# A nanobody against a bacterial Hpt domain

The target is a bacterial histidine phosphotransfer (Hpt) domain, a helical fold typical of phosphorelay signalling. The site is a helical face with an adjoining loop, and the binder is a 121-residue nanobody.

Target sequence: MNFNEMAETIGLDEQDFREMAELFVSVGVADLDKLREAYANRNCQGVVMSAHSLKGASANLGFNDIYEIARRVEADARAQKLDGAGEAIGELERKLAGISAALGHH

Starting nanobody: QVQLVESGGGLVQAGGSLRLSCAASGYISSTLIYGWFRQAPGKEREGVAAMFVSNGGTLYADSVKGRFTISRDKGKNTVYLQMDSLKPEDTATYYCAAYVSRRYRGGGSQWGQGTQVTVSS

Numbering runs sequentially along each chain and follows no antibody scheme. All structures and binding effects here were computed, and none was measured. Every mutation was in the nanobody, and each mutant was built on and compared with the incumbent, the best design up to that point.

## The helical face

L59V shortened a CDR2 leucine that packed on target L23 and A57. Following this mutation, the predicted complex was far less stable. No reliable pose emerged, perhaps because valine could not reach across this nonpolar patch.

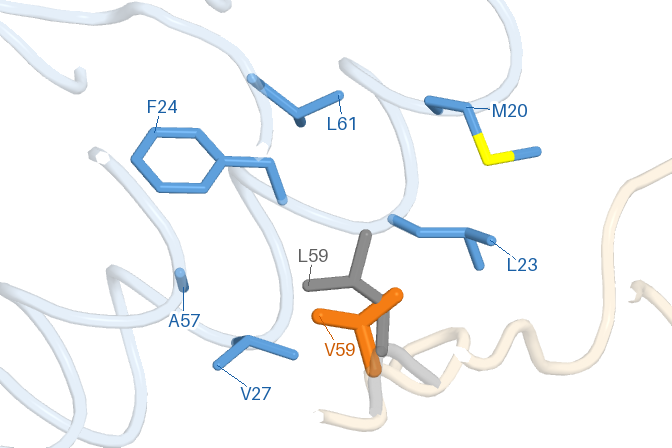
L59V overlaid on the starting pose near target L23 and A57, with the old side chain gray, the new one orange and target residues blue. Throughout, dashed lines are the polar contacts of just the one model drawn; only those that persist from model to model count as bonds in the text.

F52S replaced a CDR2 ring resting on target N60 and L61, while R103Y changed a CDR3 arginine that grazed target T9. With both in place, predicted binding was much weaker than for the incumbent. The mutant could not be placed with confidence. Losing the ring was a plausible cause, though neither mutation was tested alone.

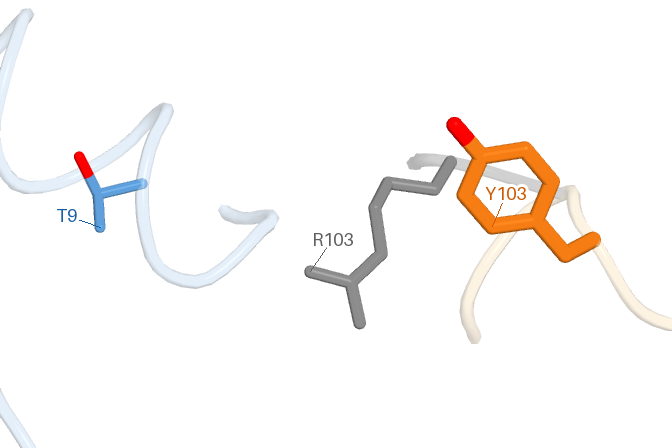
R103Y overlaid on the starting pose near target T9.

I33V trimmed a CDR1 isoleucine that lay against target M20. Relative to the incumbent, it was predicted to strongly disfavor complex formation. Again the pose was uncertain, suggesting that even one methyl group mattered beside this methionine.

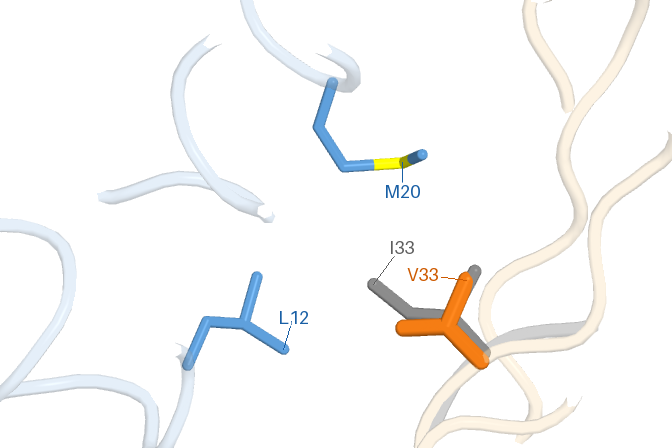
I33V overlaid on the starting pose near target L12 and M20.

## CDR3, the target loop and the acidic patch

S101H enlarged a serine that only brushed target G11. Its computed effect on binding was favorable, and this mutant became the incumbent. Histidine packed on G11, although binder R102 lost contact with target D13. Glycine leaves the backbone exposed, which may have given the ring a surface to lie on.

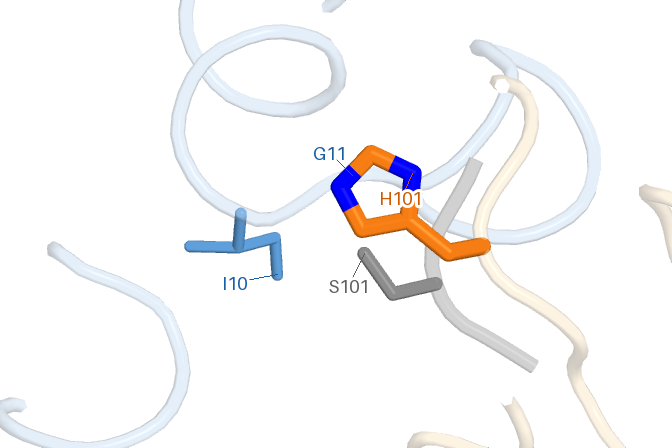
S101H beside target I10 and G11.

Y99F removed the hydroxyl from a tyrosine that packed on target L12, D16 and M20 and hydrogen-bonded to E19. Its partner, V100P, replaced a valine that skimmed target G11. The modelled complex was more stable, and both mutations were carried forward. F99 packed on target D16, E19 and M20, P100 made only light contact, and binder R102 gained packing on target E8 and D13. Proline may have stiffened CDR3, but the credit belonged to the pair.

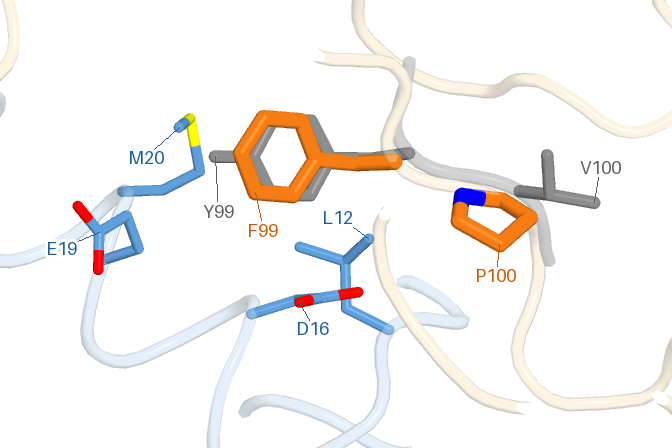
Y99F and V100P near target L12, D16, E19 and M20.

A50N altered a CDR2 alanine at the fringe of target M20 and L23. R102Y accompanied it, replacing an arginine that lay along target E8, G11, L12 and D13 and hydrogen-bonded to the G11 and L12 backbones. Predicted binding was weaker than for the incumbent. Y102 kept the packing but lost the L12 bond, while N50 met M20 and binder F37 left it. Either the missing bond or a polar amide against methionine could have been responsible.

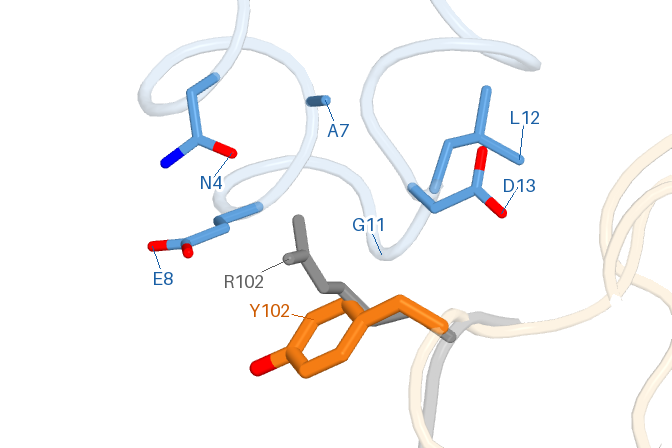
R102Y near target E8, G11, L12 and D13.

H101S reverted the histidine that packed on target G11. In the predictions, it seemed to leave complex formation unaffected, and the incumbent kept H101. Serine again barely reached G11, so the histidine's earlier advantage apparently depended on its neighbours, which had since changed.

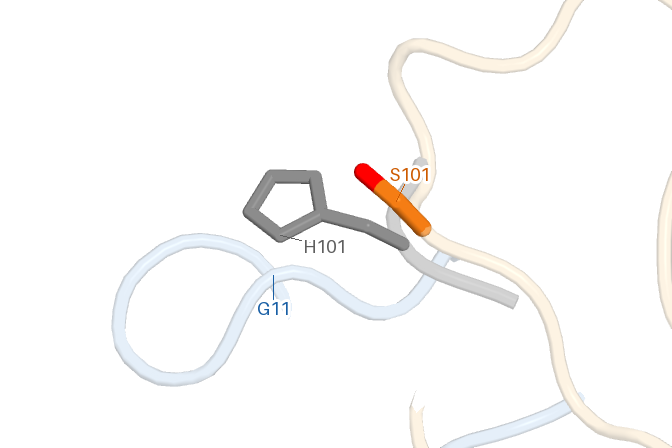
H101S beside target G11.

S109K replaced a serine that hydrogen-bonded to target D16 through both side chain and backbone. The computed verdict on binding was unfavorable. Lysine kept the backbone bond and formed salt bridges with target D16 and E19, but binder R45 lost its bridge to E19 and F37 lost M20. The new charge may simply have displaced an existing partner.

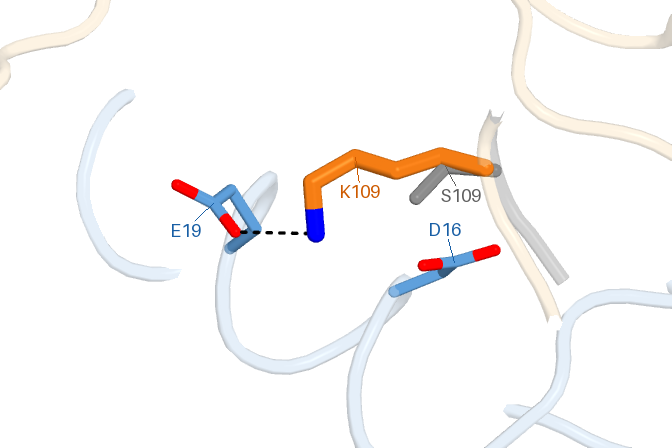
S109K near target D16 and E19.

F99R changed the ring lying on target D16, E19 and M20, and H101N changed the histidine on G11. Following these mutations, the modelled complex was less stable. R99 formed salt bridges with D16 and E19 but left M20, and N101 hardly touched G11. The binder's R45 bridge, F37 packing on M20 and S109 backbone bond also disappeared. New ion pairs apparently did not repay those losses.

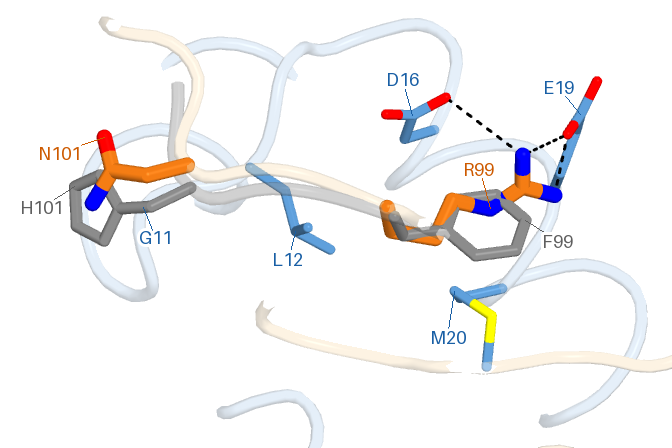
F99R and H101N near target G11, D16, E19 and M20.

## The two ends of the site

L32Y enlarged a CDR1 leucine packed on target G11 and L12, and R102Y again replaced the arginine running along that loop. With both in place, predicted binding was far weaker than for the incumbent. Y32 hydrogen-bonded to the target I10 backbone and still touched L12, but Y102 held only G11. Two rings may have crowded the loop.

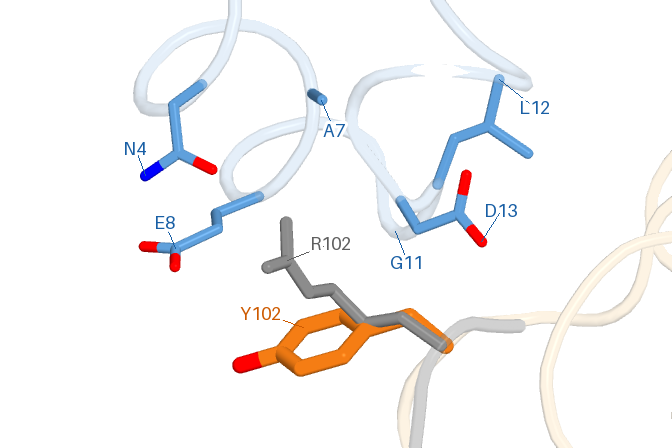
R102Y beside target E8, G11, L12 and D13.

F52I exchanged the ring on target N60 and L61 for a branched aliphatic side chain. It appeared neither to favor nor to disfavor the modelled complex, and the incumbent stayed. I52 touched only N60, and binder N55 lost its hydrogen bond there. Binder L59 shifted from target A57 onto N60 and L61, which probably compensated.

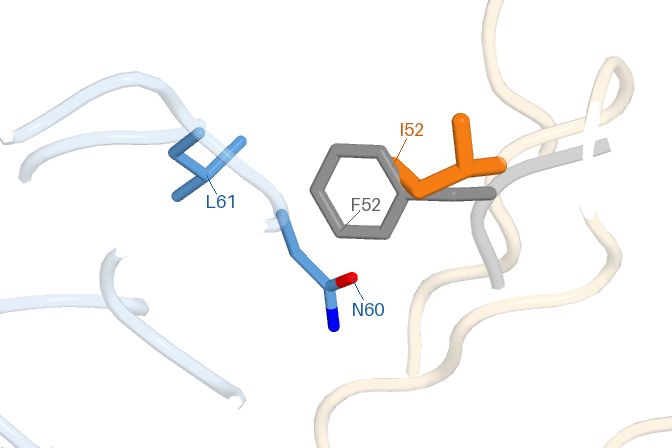
F52I near target N60 and L61.

L32W replaced the leucine on target G11 and L12, while A50L enlarged the alanine bordering M20 and L23. The predicted effect on binding was unfavorable. W32 traded its packing for a hydrogen bond to the target I10 backbone. L50 packed on M20 and L23, but binder F37 lost M20 and K65 lost a salt bridge with target D31. The added bulk seemed to cost more than it supplied.

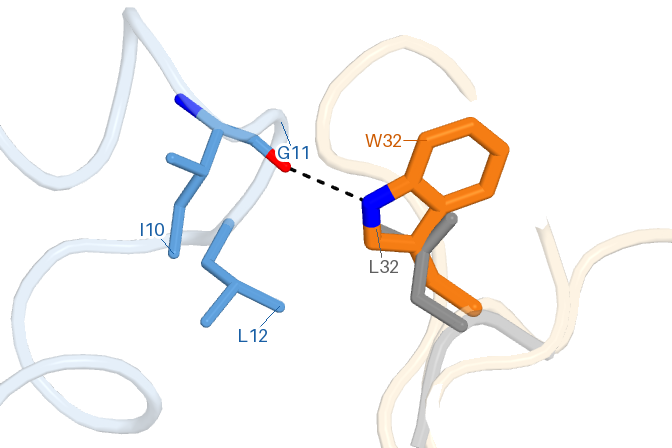
L32W near target I10, G11 and L12.

## CDR3 near target D13

G108K added a side chain where glycine had only grazed target D13 and D16. Following this mutation, the predicted complex was more stable, making it the new incumbent. Lysine packed on D13. No salt bridge appeared, though its positive charge may have suited the acidic surroundings.

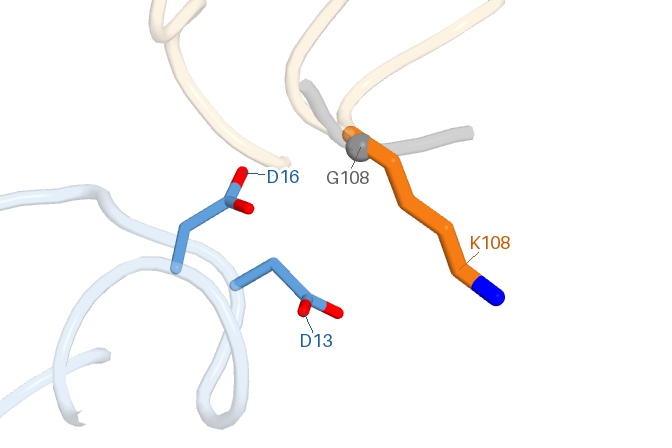
G108K near target D13 and D16.

Y104F changed a tyrosine with no lasting target contact, and K108G removed the lysine lying on target D13. Computed binding was weaker than for the incumbent. F104 likewise stayed clear of the target, and G108 made only glancing contact. This agreed with a useful role for lysine, although Y104F may have contributed.

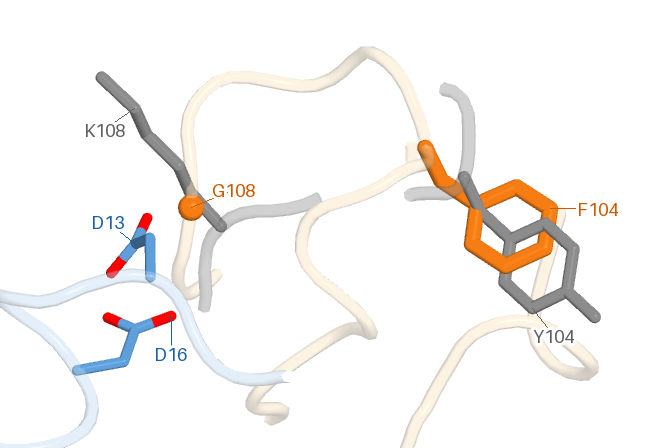
K108G and Y104F, with target D13 and D16.

## Target M20, N60 and L61

I33M replaced the isoleucine on target M20, and F52G removed the side chain on N60 and L61. Together they were predicted to strongly disfavor complex formation. M33 still packed on M20, whereas G52 had no consistent contact, making the emptied position the likelier cause.

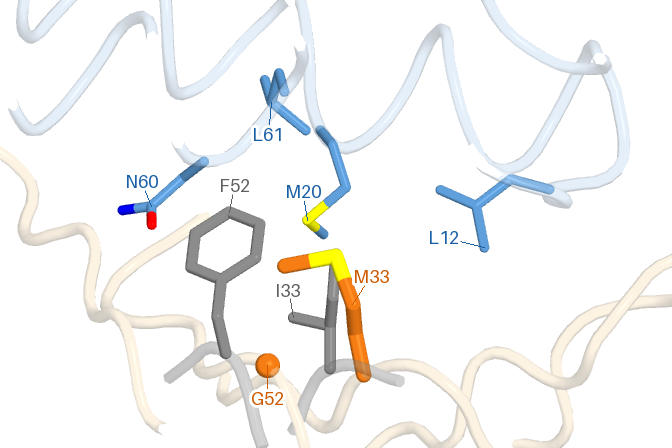
I33M and F52G near target M20, N60 and L61.

F52H put a polar ring in place of the one on target N60 and L61, while F99L replaced the ring on D16, E19 and M20. The computed call on binding was very unfavorable. H52 lost L61 and L99 lost E19. Binder N55 and S109 each gave up a hydrogen bond, and K108 left target D13, suggesting that both regions had loosened.

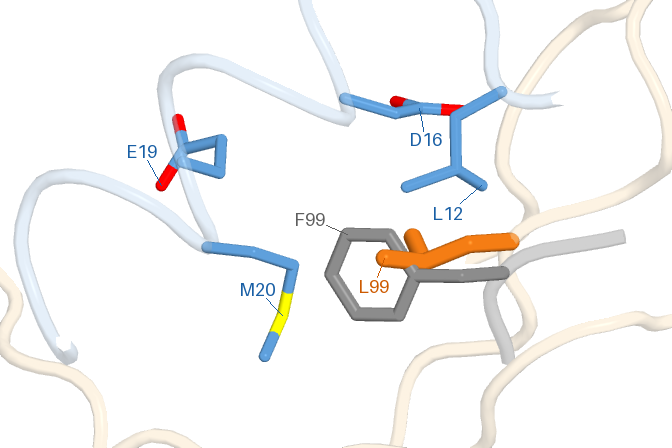
F99L near target D16, E19 and M20.

F52H was then made alone, again replacing the phenylalanine on target N60 and L61. The modelled complex was far less stable, so this mutation needed no help from F99L to do harm. Histidine touched only N60. Since isoleucine had been tolerated, hydrophobic bulk probably mattered more than a ring.

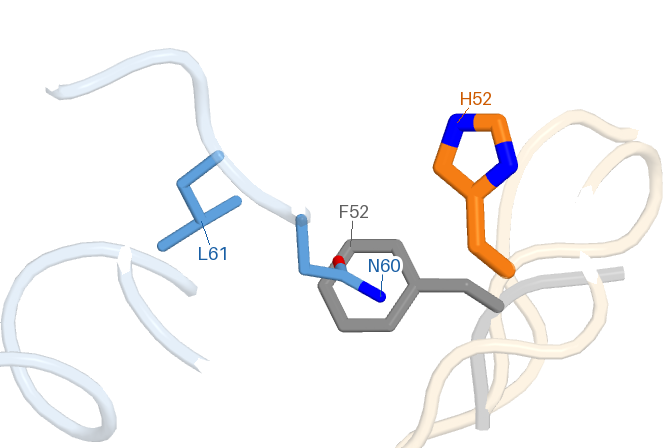
F52H near target N60 and L61.

## Around target G11 and L12

P100D replaced a proline in light contact with target G11, L12 and D16. With it in place, predicted binding was weaker than for the incumbent. Aspartate made little contact, and binder R102 lost hydrogen bonds to target N4 and the L12 backbone. A looser CDR3 or repulsion from target D16 could explain this.

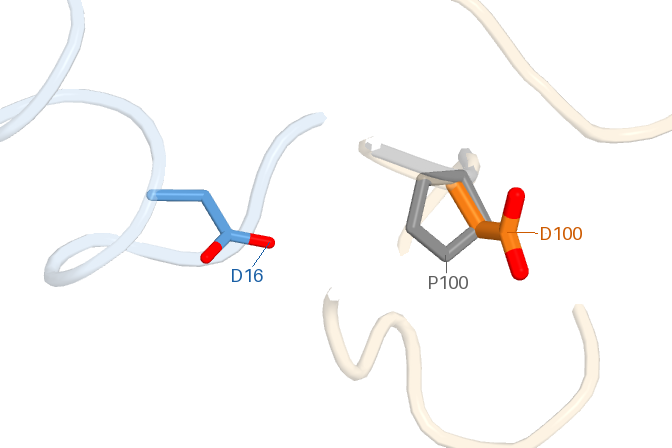
P100D near target D16.

L59I reshaped the leucine on target L23 and A57. R102N shortened the arginine that packed on target E8, G11 and L12 and hydrogen-bonded to N4 and the loop backbone. The pair seemed to leave predicted complex formation unchanged and was not adopted. I59 kept its contacts and added target V27. N102 preserved the G11 and L12 backbone bonds and hydrogen-bonded to E8 instead of N4, suggesting that gripping the loop mattered more than charge.

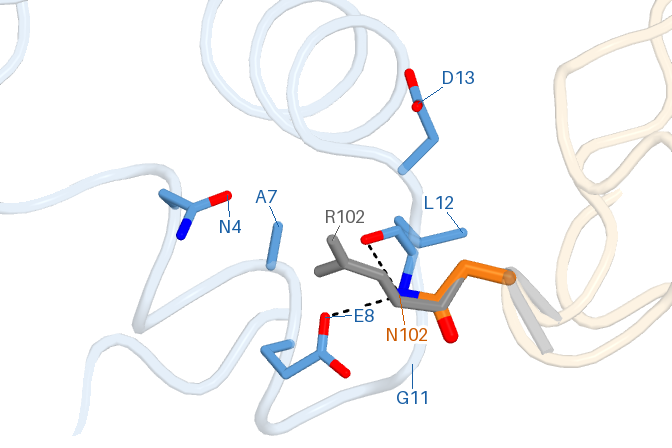
R102N near target N4, E8, G11 and L12.

## The whole interface

The best design carried Y99F, V100P, S101H and G108K, all in CDR3. Its modelled interface was confident, and its predicted binding was far better than that of the starting nanobody.

Final nanobody: QVQLVESGGGLVQAGGSLRLSCAASGYISSTLIYGWFRQAPGKEREGVAAMFVSNGGTLYADSVKGRFTISRDKGKNTVYLQMDSLKPEDTATYYCAAFPHRRYRGGKSQWGQGTQVTVSS

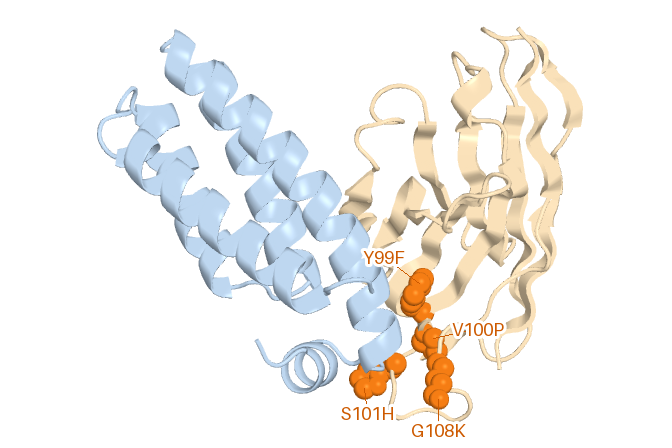
The final complex, with the target pale blue, the binder pale orange and the mutated side chains as orange spheres.

On the helical face, the predictions favored substantial nonpolar side chains: binder I33 on target M20, leucine or possibly isoleucine at 59 on target L23 and A57, and phenylalanine or isoleucine at 52 by target N60. Valine at 33 or 59 and histidine at 52 fared poorly, as did pairs that shrank position 52.

Along the target loop, they favored binder L32, the F99 and P100 pair, and a residue at 102 that kept its bonds to the G11 and L12 backbones. Position 101 was tolerant in that setting, whereas mutants with aromatics at 32 or 102 lost ground.

Around the acidic patch, they favored binder K108 against target D13, with S109 bonded to D16 and R45 paired with E19. The changes to avoid were aspartate at 100 and added positive charges, at 99 or 109, that came at the expense of existing contacts.